Mutations in a minibinder directed against the toxin CcdB

Target, CcdB from Hyphomonadaceae: MERLAVHRLSHGKPPVVILQYPSMDTGDIVLAAPLYPAGAAMPMEIITPEVVLNGDRFILGVHLLAGIRKSSLEGRMGDLLAYEYEISRALSRLFFGN

Starting minibinder, 84 residues: MTKKELEKIAEKGEKILEEYENEEPDDKFFVVKRGDSLYLRIIKNGEEKDIEIGKGPFTEEDHMYILAKLGADIFVMFMYEPEN

Predicted structure:
């Protein structure tokens, strides 16, 4: 599973970004966080970075990360590699209060 | 931490959450980090309780593993609380 790849889920659900490192063995589950269209979620400083994917603006809900069954991941939409620093900051704030 | 220790923490949390399979919309579940300890916070019917599930130190990967395992069937958020 490619870290920071963005995948669609079933109809009516926001797409998700894979936050899990490839070496982590969680069976048929992967840790991912949702992307909400800009304006559809209340942003939080550092924890919910704004990202641009395929020309559209999103709020990444790092605090809403969850286990997702790998079979639920649908088509790949791209990746958030350009935002690795901001995502790392968000995870550090979330897990360690930094 | 060791894989065995991490798996034991996740298993403890999973067993606690089994009692809440039929969650209601107002039910909230958190993994709460306070100091070096992780708690499972359960908010149900206006009541809140914290149940310790493990003691660290925890790496980022450890936190991710625990959330992946606990959050598969019930939505569980992560919360960092500074000690008072």
């Amino acid at each position: 599973m490619e870290r920071l790849a963005v995948h669609r889920l079933s109809h009516g659900k926001p797409p998700v970004v894979i936050l899990q490192y490839p070496s982590m063995d969680t069976g048929d589950i992967v840790l991912a966080a949702p992307l909400y269209p800009a304006g559809a979620a209340m942003p939080m400083e550092i924890i919910t970075p704004e990202v641009v994917l395929n020309g559209d603006r999103f709020i990444l809900g790092v605090h809403l990360l969850a286990g997702i069954r790998k079979s639920s991941l649908e088509g790949r939409m791209g990746d958030l590699l350009a935002y690795e620093y901001e995502i790392s900051r968000a995870l550090s704030r979330l897990f360690f209060g930094n | 931490m060791t894989k065995k220790e991490l798996e034991k923490i996740a298993e403890k949390g999973e067993k606690i959450l089994e009692e809440y399979e039929n969650e209601e919309p107002d039910d909230k579940f958190f993994v709460v980090k306070r100091g070096d300890s992780l708690y499972l916070r359960i908010i149900k019917n206006g009541e809140e309780k914290d149940i310790e599930i493990g003691k660290g130190p925890f790496t980022e990967e450890d936190h991710m593993y625990i959330l992946a395992k606990l959050g598969a069937d019930i939505f569980v958020m992560f919360m960092y609380e500074p000690e008072n």

The site on CcdB is largely hydrophobic. It combines helical residues Leu91, Leu94, Phe95 and Phe96 with strand residues Ile29, Leu31 and Ala66, and is bordered by Arg69 and a loop carrying Tyr21, Met24 and Thr26. The binder lays its second helix across this surface, with further contacts from the following loop and from its first and fourth strands. All structures and outcomes described here are computational predictions, not experimental findings. Each mutant is built on the running best, initially the starting design, and compared with it.

(1) Lys33Phe changes a residue on the binder's first strand that hydrogen-bonds to the backbone of target Phe95. The modelled interaction gets much weaker. The binder cannot be placed reliably, so its new contacts are unknown. A phenyl ring offers neither the polar tip nor the flexibility of lysine, and either loss may matter.

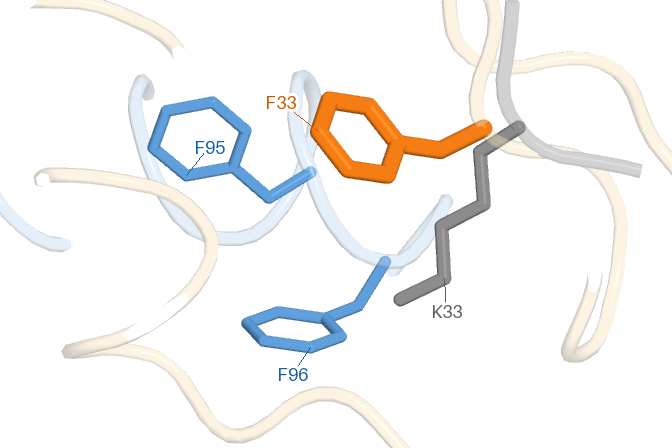
Lys33Phe overlaid on the running best's pose near target Phe95 and Phe96, with the old side chain in gray, the new one in orange and target residues in blue. The close-ups each come from a single predicted structure, whose polar contacts are dashed; the text follows the consensus of the predictions, so the two can differ.

(2) Lys33Val puts a small, branched side chain in place of the same lysine, the partner of the target Phe95 backbone. This is predicted to impair binding severely, and no dependable binding mode emerges. Since small and large hydrophobic replacements fare alike, the loss of lysine is a likelier cause than bulk.

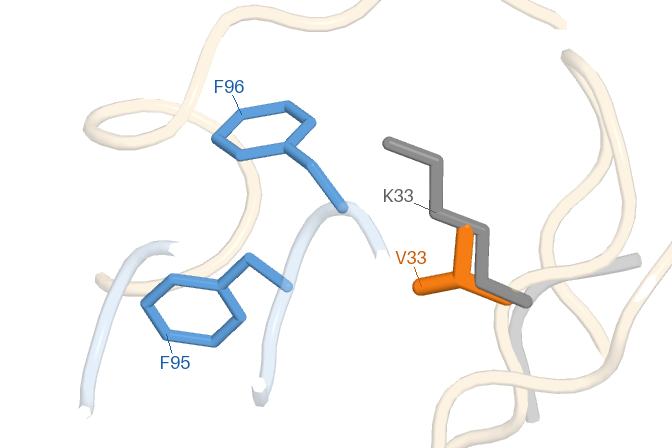
Lys33Val overlaid on the running best's pose, beside target Phe95 and Phe96.

(3) Phe78Asn replaces a ring on the binder's fourth strand that rests against target Leu94 and Phe95. The mutation is expected to reduce affinity. Asparagine only grazes Leu94, binder Phe75 and Met77 leave target Leu64, and the salt bridge from binder Asp73 to target Arg69 is lost. A short amide probably covers this nonpolar patch too poorly to hold the neighboring segment in place.

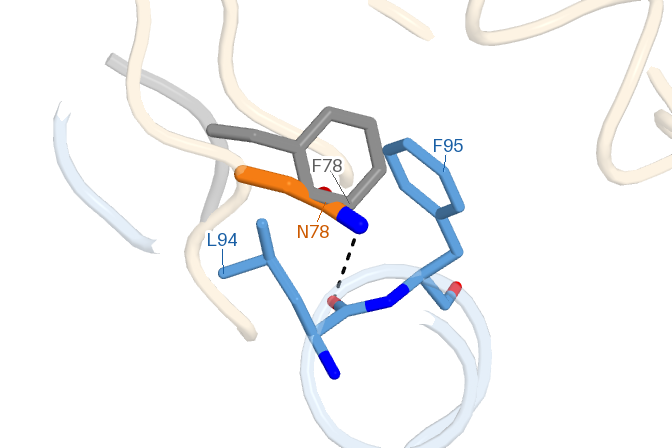
Phe78Asn with target Leu94 and Phe95.

(4) Glu60Phe alters a residue early in the binder's second helix, where glutamate hydrogen-bonds to target Tyr21 and lies against Leu91 and Phe95. The modelled interface deteriorates. The ring contacts target Leu91, Ser92, Phe95 and Phe96, but the hydrogen bond is gone and binder Glu61 and Met64 also lose touch with Tyr21. A rigid ring may gain its contacts at the expense of its neighbors' packing.

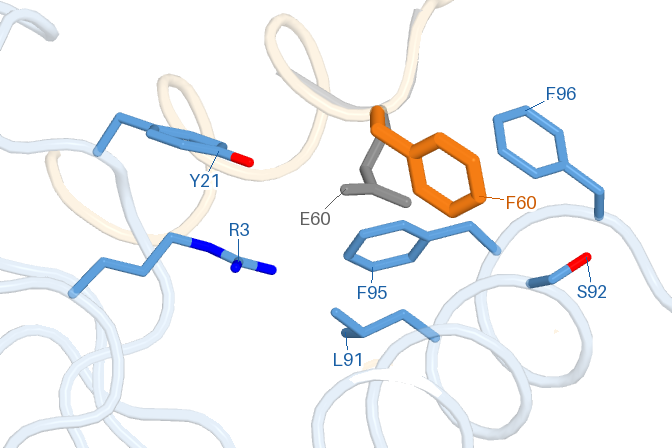
Glu60Phe among target Tyr21, Leu91, Ser92, Phe95 and Phe96.

(5) Tyr65Trp and Val76Phe are made together. Binder Tyr65, in the second helix, contacts target Thr26, while Val76, in the following loop, brushes target Leu65. The pair is predicted to destabilize the complex greatly, leaving its geometry uncertain. Both side chains grow, so crowding is plausible, but their effects cannot be separated.

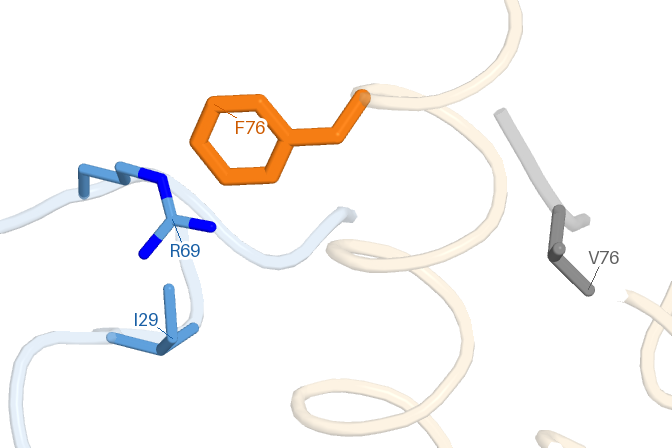
Val76Phe overlaid on the running best's pose, with target Ile29 and Arg69.

(6) Glu60Tyr and Gly71Gln change opposite ends of the second helix. Glu60 meets target Tyr21, Leu91 and Phe95, and Gly71 lightly touches target Ala66 and Gly67. A large reduction in affinity is expected, and no contacts can be assigned with confidence. An aromatic ring at position 60, a side chain where glycine had none, or both could be responsible.

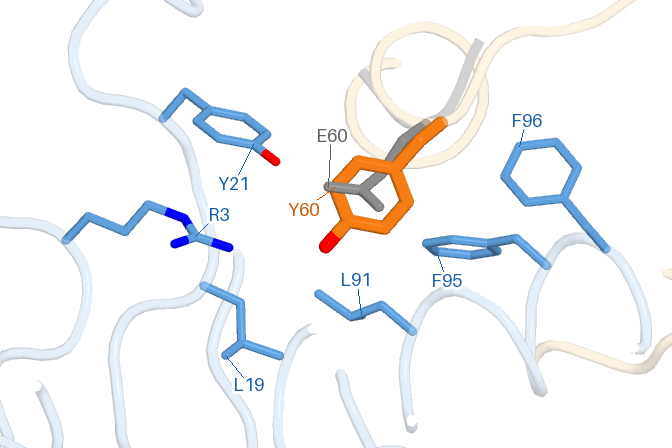
Glu60Tyr overlaid on the running best's pose, near target Tyr21, Leu91, Phe95 and Phe96.

(7) Ala72Pro falls in the loop just after the second helix, where alanine sits against target Ile29. The modelled interaction becomes far weaker, with no well-defined docking. Proline restricts the backbone and removes its amide hydrogen, which may distort the turn out of the helix.

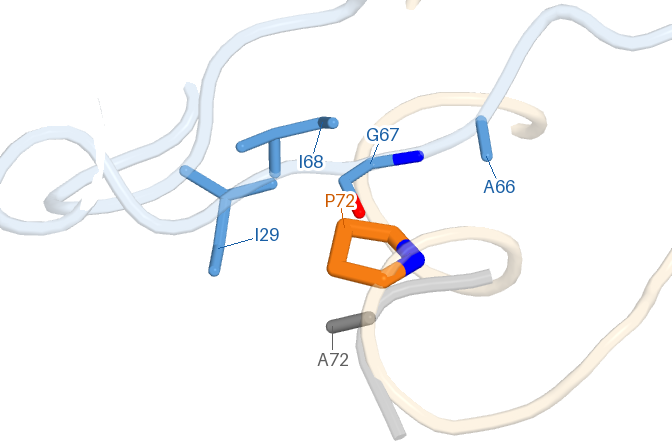
Ala72Pro overlaid on the running best's pose, with target Ile29, Ala66, Gly67 and Ile68.

(8) Glu61Ile replaces a second-helix glutamate that lies against target Tyr21 and Met24. Binding is predicted to be strongly impaired. The resulting arrangement is too uncertain for contacts to explain this, although a flexible, polar residue may suit this edge of the interface better than a β-branched one.

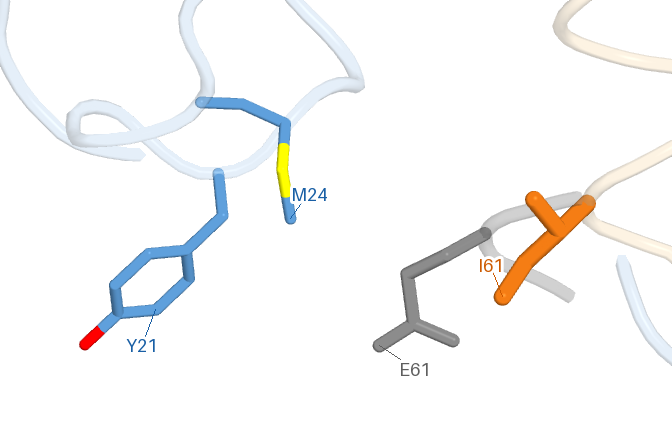
Glu61Ile with target Tyr21 and Met24.

(9) His63Leu changes a second-helix residue that faces target Phe95 and Phe96. The modelled interface improves, and this mutant becomes the running best. Leucine meets the same rings, and its nonpolar surface probably matches them better than imidazole does. Elsewhere, binder Lys33 comes against target Phe96, and binder Lys69 and Asp73 gain hydrogen bonds to the backbone of target Thr26 and Arg69, respectively. Some packing is given up, including that of binder Met64 with target Leu19.

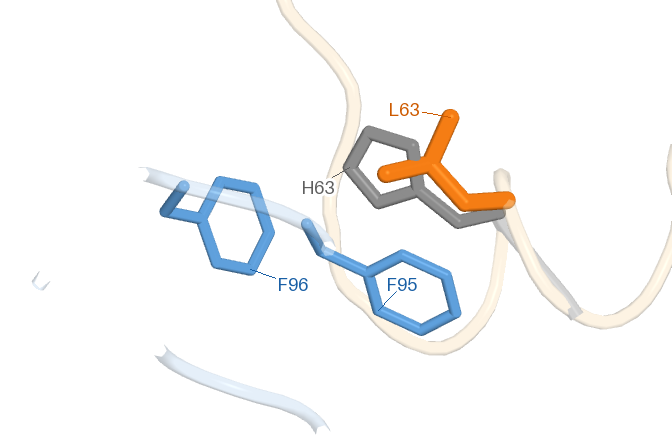
His63Leu with target Phe95 and Phe96.

(10) Met64Asn is combined with Ile74Gln. Binder Met64 reaches from the middle of the second helix to target Gln20, Met24, Leu31, Leu91 and Phe95, whereas loop residue Ile74 skims target Leu65, Ala66 and Gly67. The predicted complex is greatly destabilized and has no trustworthy geometry. Placing a short amide in the hydrophobic center is the more obvious suspect, but neither mutation is tested alone.

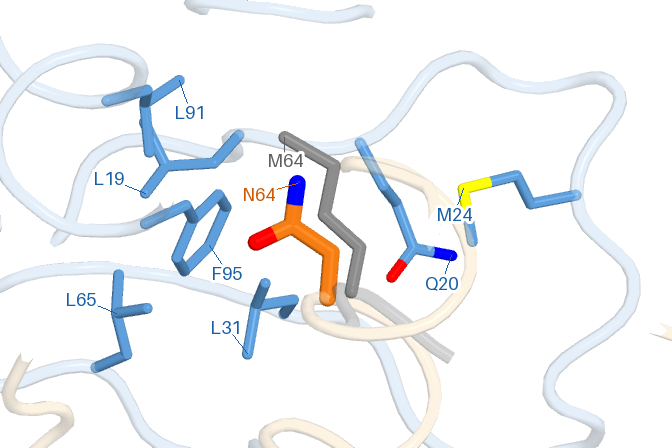
Met64Asn overlaid on the running best's pose, among target Gln20, Met24, Leu31, Leu91 and Phe95.

(11) Glu60Met replaces a glutamate that, in the running best, touches target Phe95 and Phe96 and no longer hydrogen-bonds to Tyr21. The mutation is expected to enhance affinity and is carried forward with His63Leu. Methionine keeps those contacts and extends to target Leu91 and Ser92. Binder Met64 regains target Leu19 and binder Tyr80 reaches Phe95, although hydrogen bonds from binder Lys69 and Asp73 are lost. Phenylalanine touches the same target residues in mutant 4, which suggests that methionine's advantage lies in a slimmer, adaptable shape, though the two backgrounds differ.

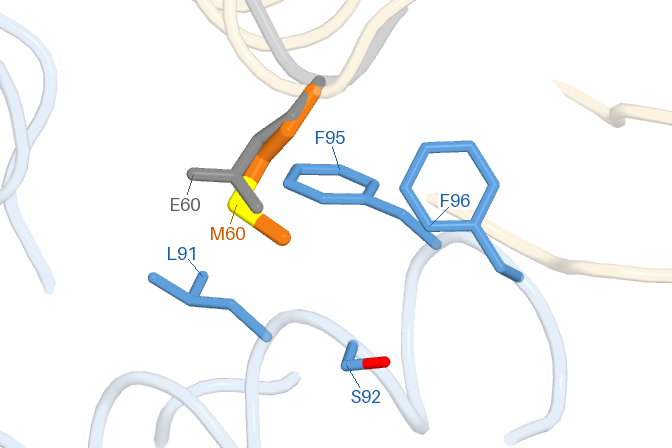
Glu60Met with target Leu91, Ser92, Phe95 and Phe96.

(12) Glu61Ile is now made alongside Met60 and Leu63, in a binder whose Glu61 contacts target Met24. The modelled interaction gets weaker. Isoleucine touches both Tyr21 and Met24 of the target, but binder Met60, Met64 and Tyr80 lose target Ser92, Leu19 and Phe95, respectively, while other contacts form. The branched residue may shift how the helix sits, and glutamate is preferred in both backgrounds.

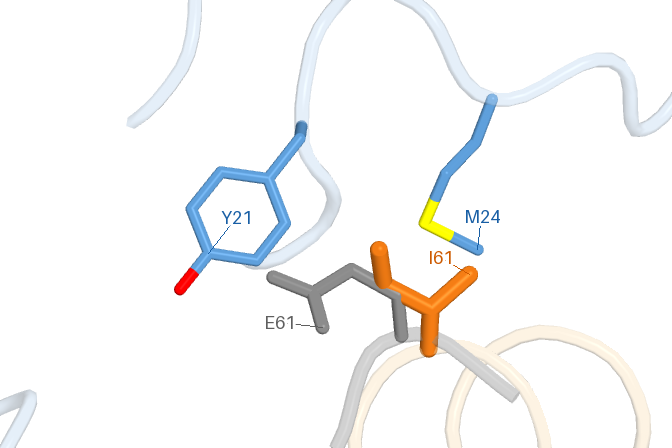
Glu61Ile beside target Tyr21 and Met24.

(13) Lys12Glu reverses a charge on the binder's first helix, at a position with no persistent target contact. Predicted binding is essentially unchanged, and the mutation is not kept. Glutamate likewise makes no lasting contact, so distance from the site probably explains the tolerance.

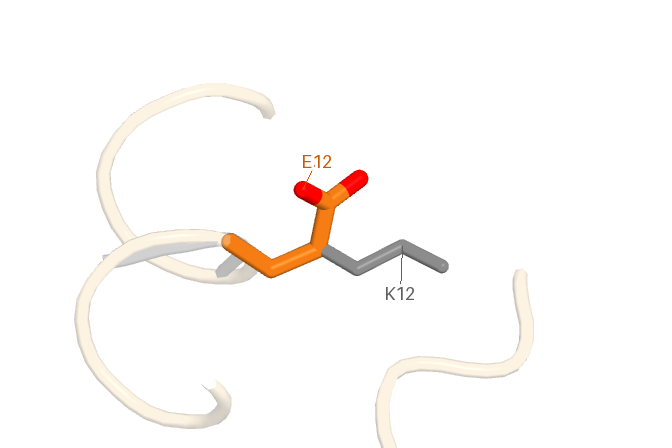
Lys12Glu, with no target residue near enough to be drawn.

(14) Thr59Ile alters the loop residue just before the second helix, which only grazes target Phe96. The modelled interface is about as good as before, and the running best retains threonine. Isoleucine makes the same glancing contact, apparently burying too little surface to matter.

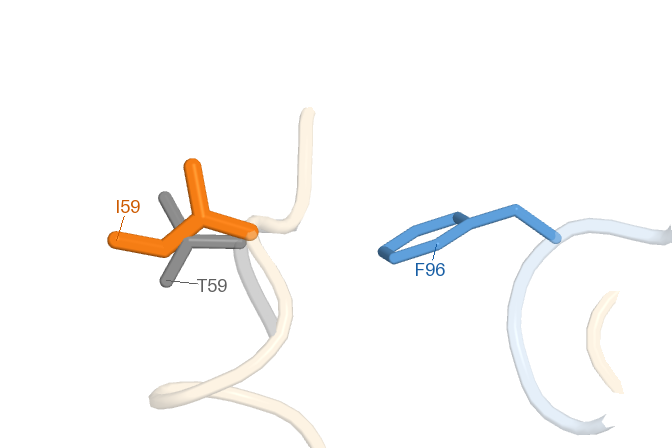
Thr59Ile with target Phe96.

(15) Lys33Trp and Asp73Trp replace two charged binder residues. Lys33 now rests against target Phe96, and loop residue Asp73 forms the salt bridge with target Arg69. Together they are expected to reduce affinity sharply. Trp33 still touches Phe96, but binder Leu63 no longer does, and Trp73 finds no stable partner. The missing salt bridge and the disturbed packing at Phe96 are both plausible causes, and this mutant cannot distinguish them.

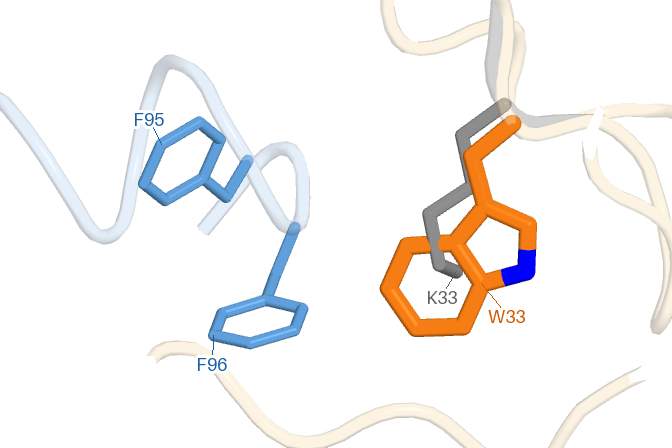
Lys33Trp with target Phe95 and Phe96.

(16) Gly71Ala adds a methyl group at the end of the second helix, where glycine lightly touches target Gly67. It is predicted to impair binding severely. Alanine makes no consistent target contact, and binder Phe75 loses target Ala66. These small changes hardly explain so large an effect; glycine may permit a close approach or a backbone turn that other residues disfavor.

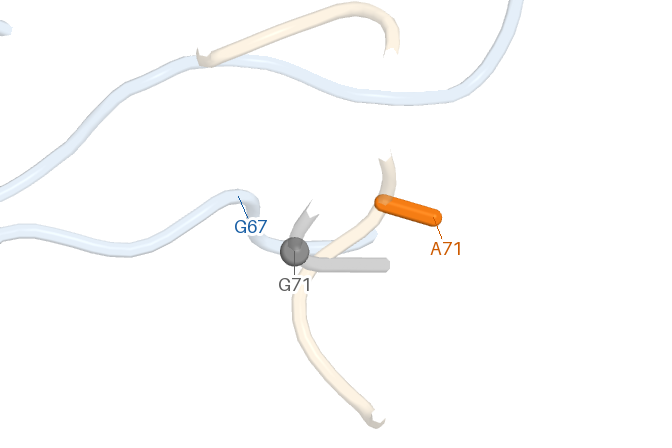
Gly71Ala with target Gly67.

(17) Ala68Leu is paired with Phe75Leu. Binder Ala68, on the second helix, contacts target Thr26 and Leu31, and loop residue Phe75 lies against target Leu64 and Ala66. The pair is predicted to stabilize the complex, and both mutations are kept. Leu68 spans target Met24, Thr26, Ile29, Val30 and Leu31, whereas Leu75 only brushes Ala66. Binder Glu61 and Met64 regain target Tyr21, while a salt bridge from binder Lys3 to target Asp25 is among the contacts lost. Fuller packing around position 68 is a reasonable explanation, but neither mutation can be credited separately.

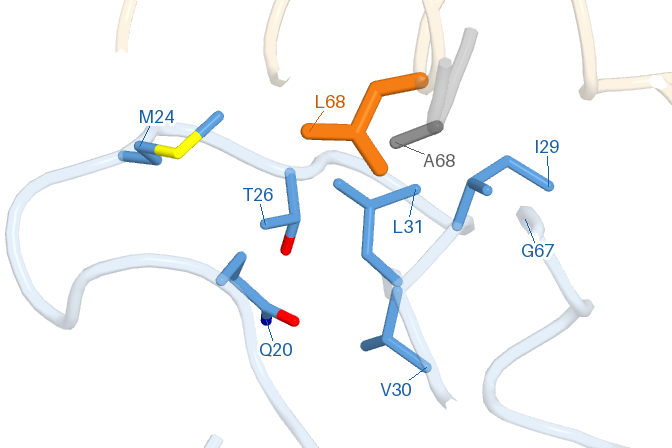
Ala68Leu among target Met24, Thr26, Ile29, Val30 and Leu31.

The best design overall carries Glu60Met, His63Leu, Ala68Leu and Phe75Leu. Its modelled interaction is much stronger than that of the starting design, and its interface is predicted with confidence.

Final minibinder: MTKKELEKIAEKGEKILEEYENEEPDDKFFVVKRGDSLYLRIIKNGEEKDIEIGKGPFTMEDLMYILLKLGADILVMFMYEPEN

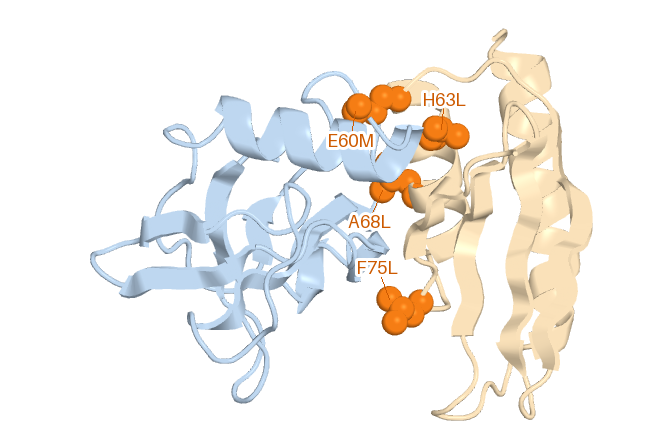
The whole final complex, with the target in pale blue, the binder in pale orange and side chains that differ from the start as orange spheres.

Against this surface of CcdB, the predictions favor a helix with a continuous aliphatic face. Binder Met60 and Leu63 cover target Phe95 and Phe96, Met64 occupies the center between target Met24, Leu31 and Leu91, and Leu68, tested only together with Leu75, extends toward target Ile29 and Val30. Beside the helix, a large hydrophobic residue such as Phe78 is favored against target Leu94 and Phe95. Around this core, the best models keep charged binder residues: Lys33 by target Phe96, Glu61 by target Tyr21, and Asp73 paired with target Arg69, although Asp73 is never varied alone.

The predictions argue against hydrophobic replacements at binder positions 33 and 61, aromatic rings at 60, and short polar side chains at 78 and probably 64. They also favor leaving the end of the helix compact, with glycine at 71 and no proline at 72. Added hydrophobic surface appears to help only where it faces the nonpolar center of the site and has a shape that fits.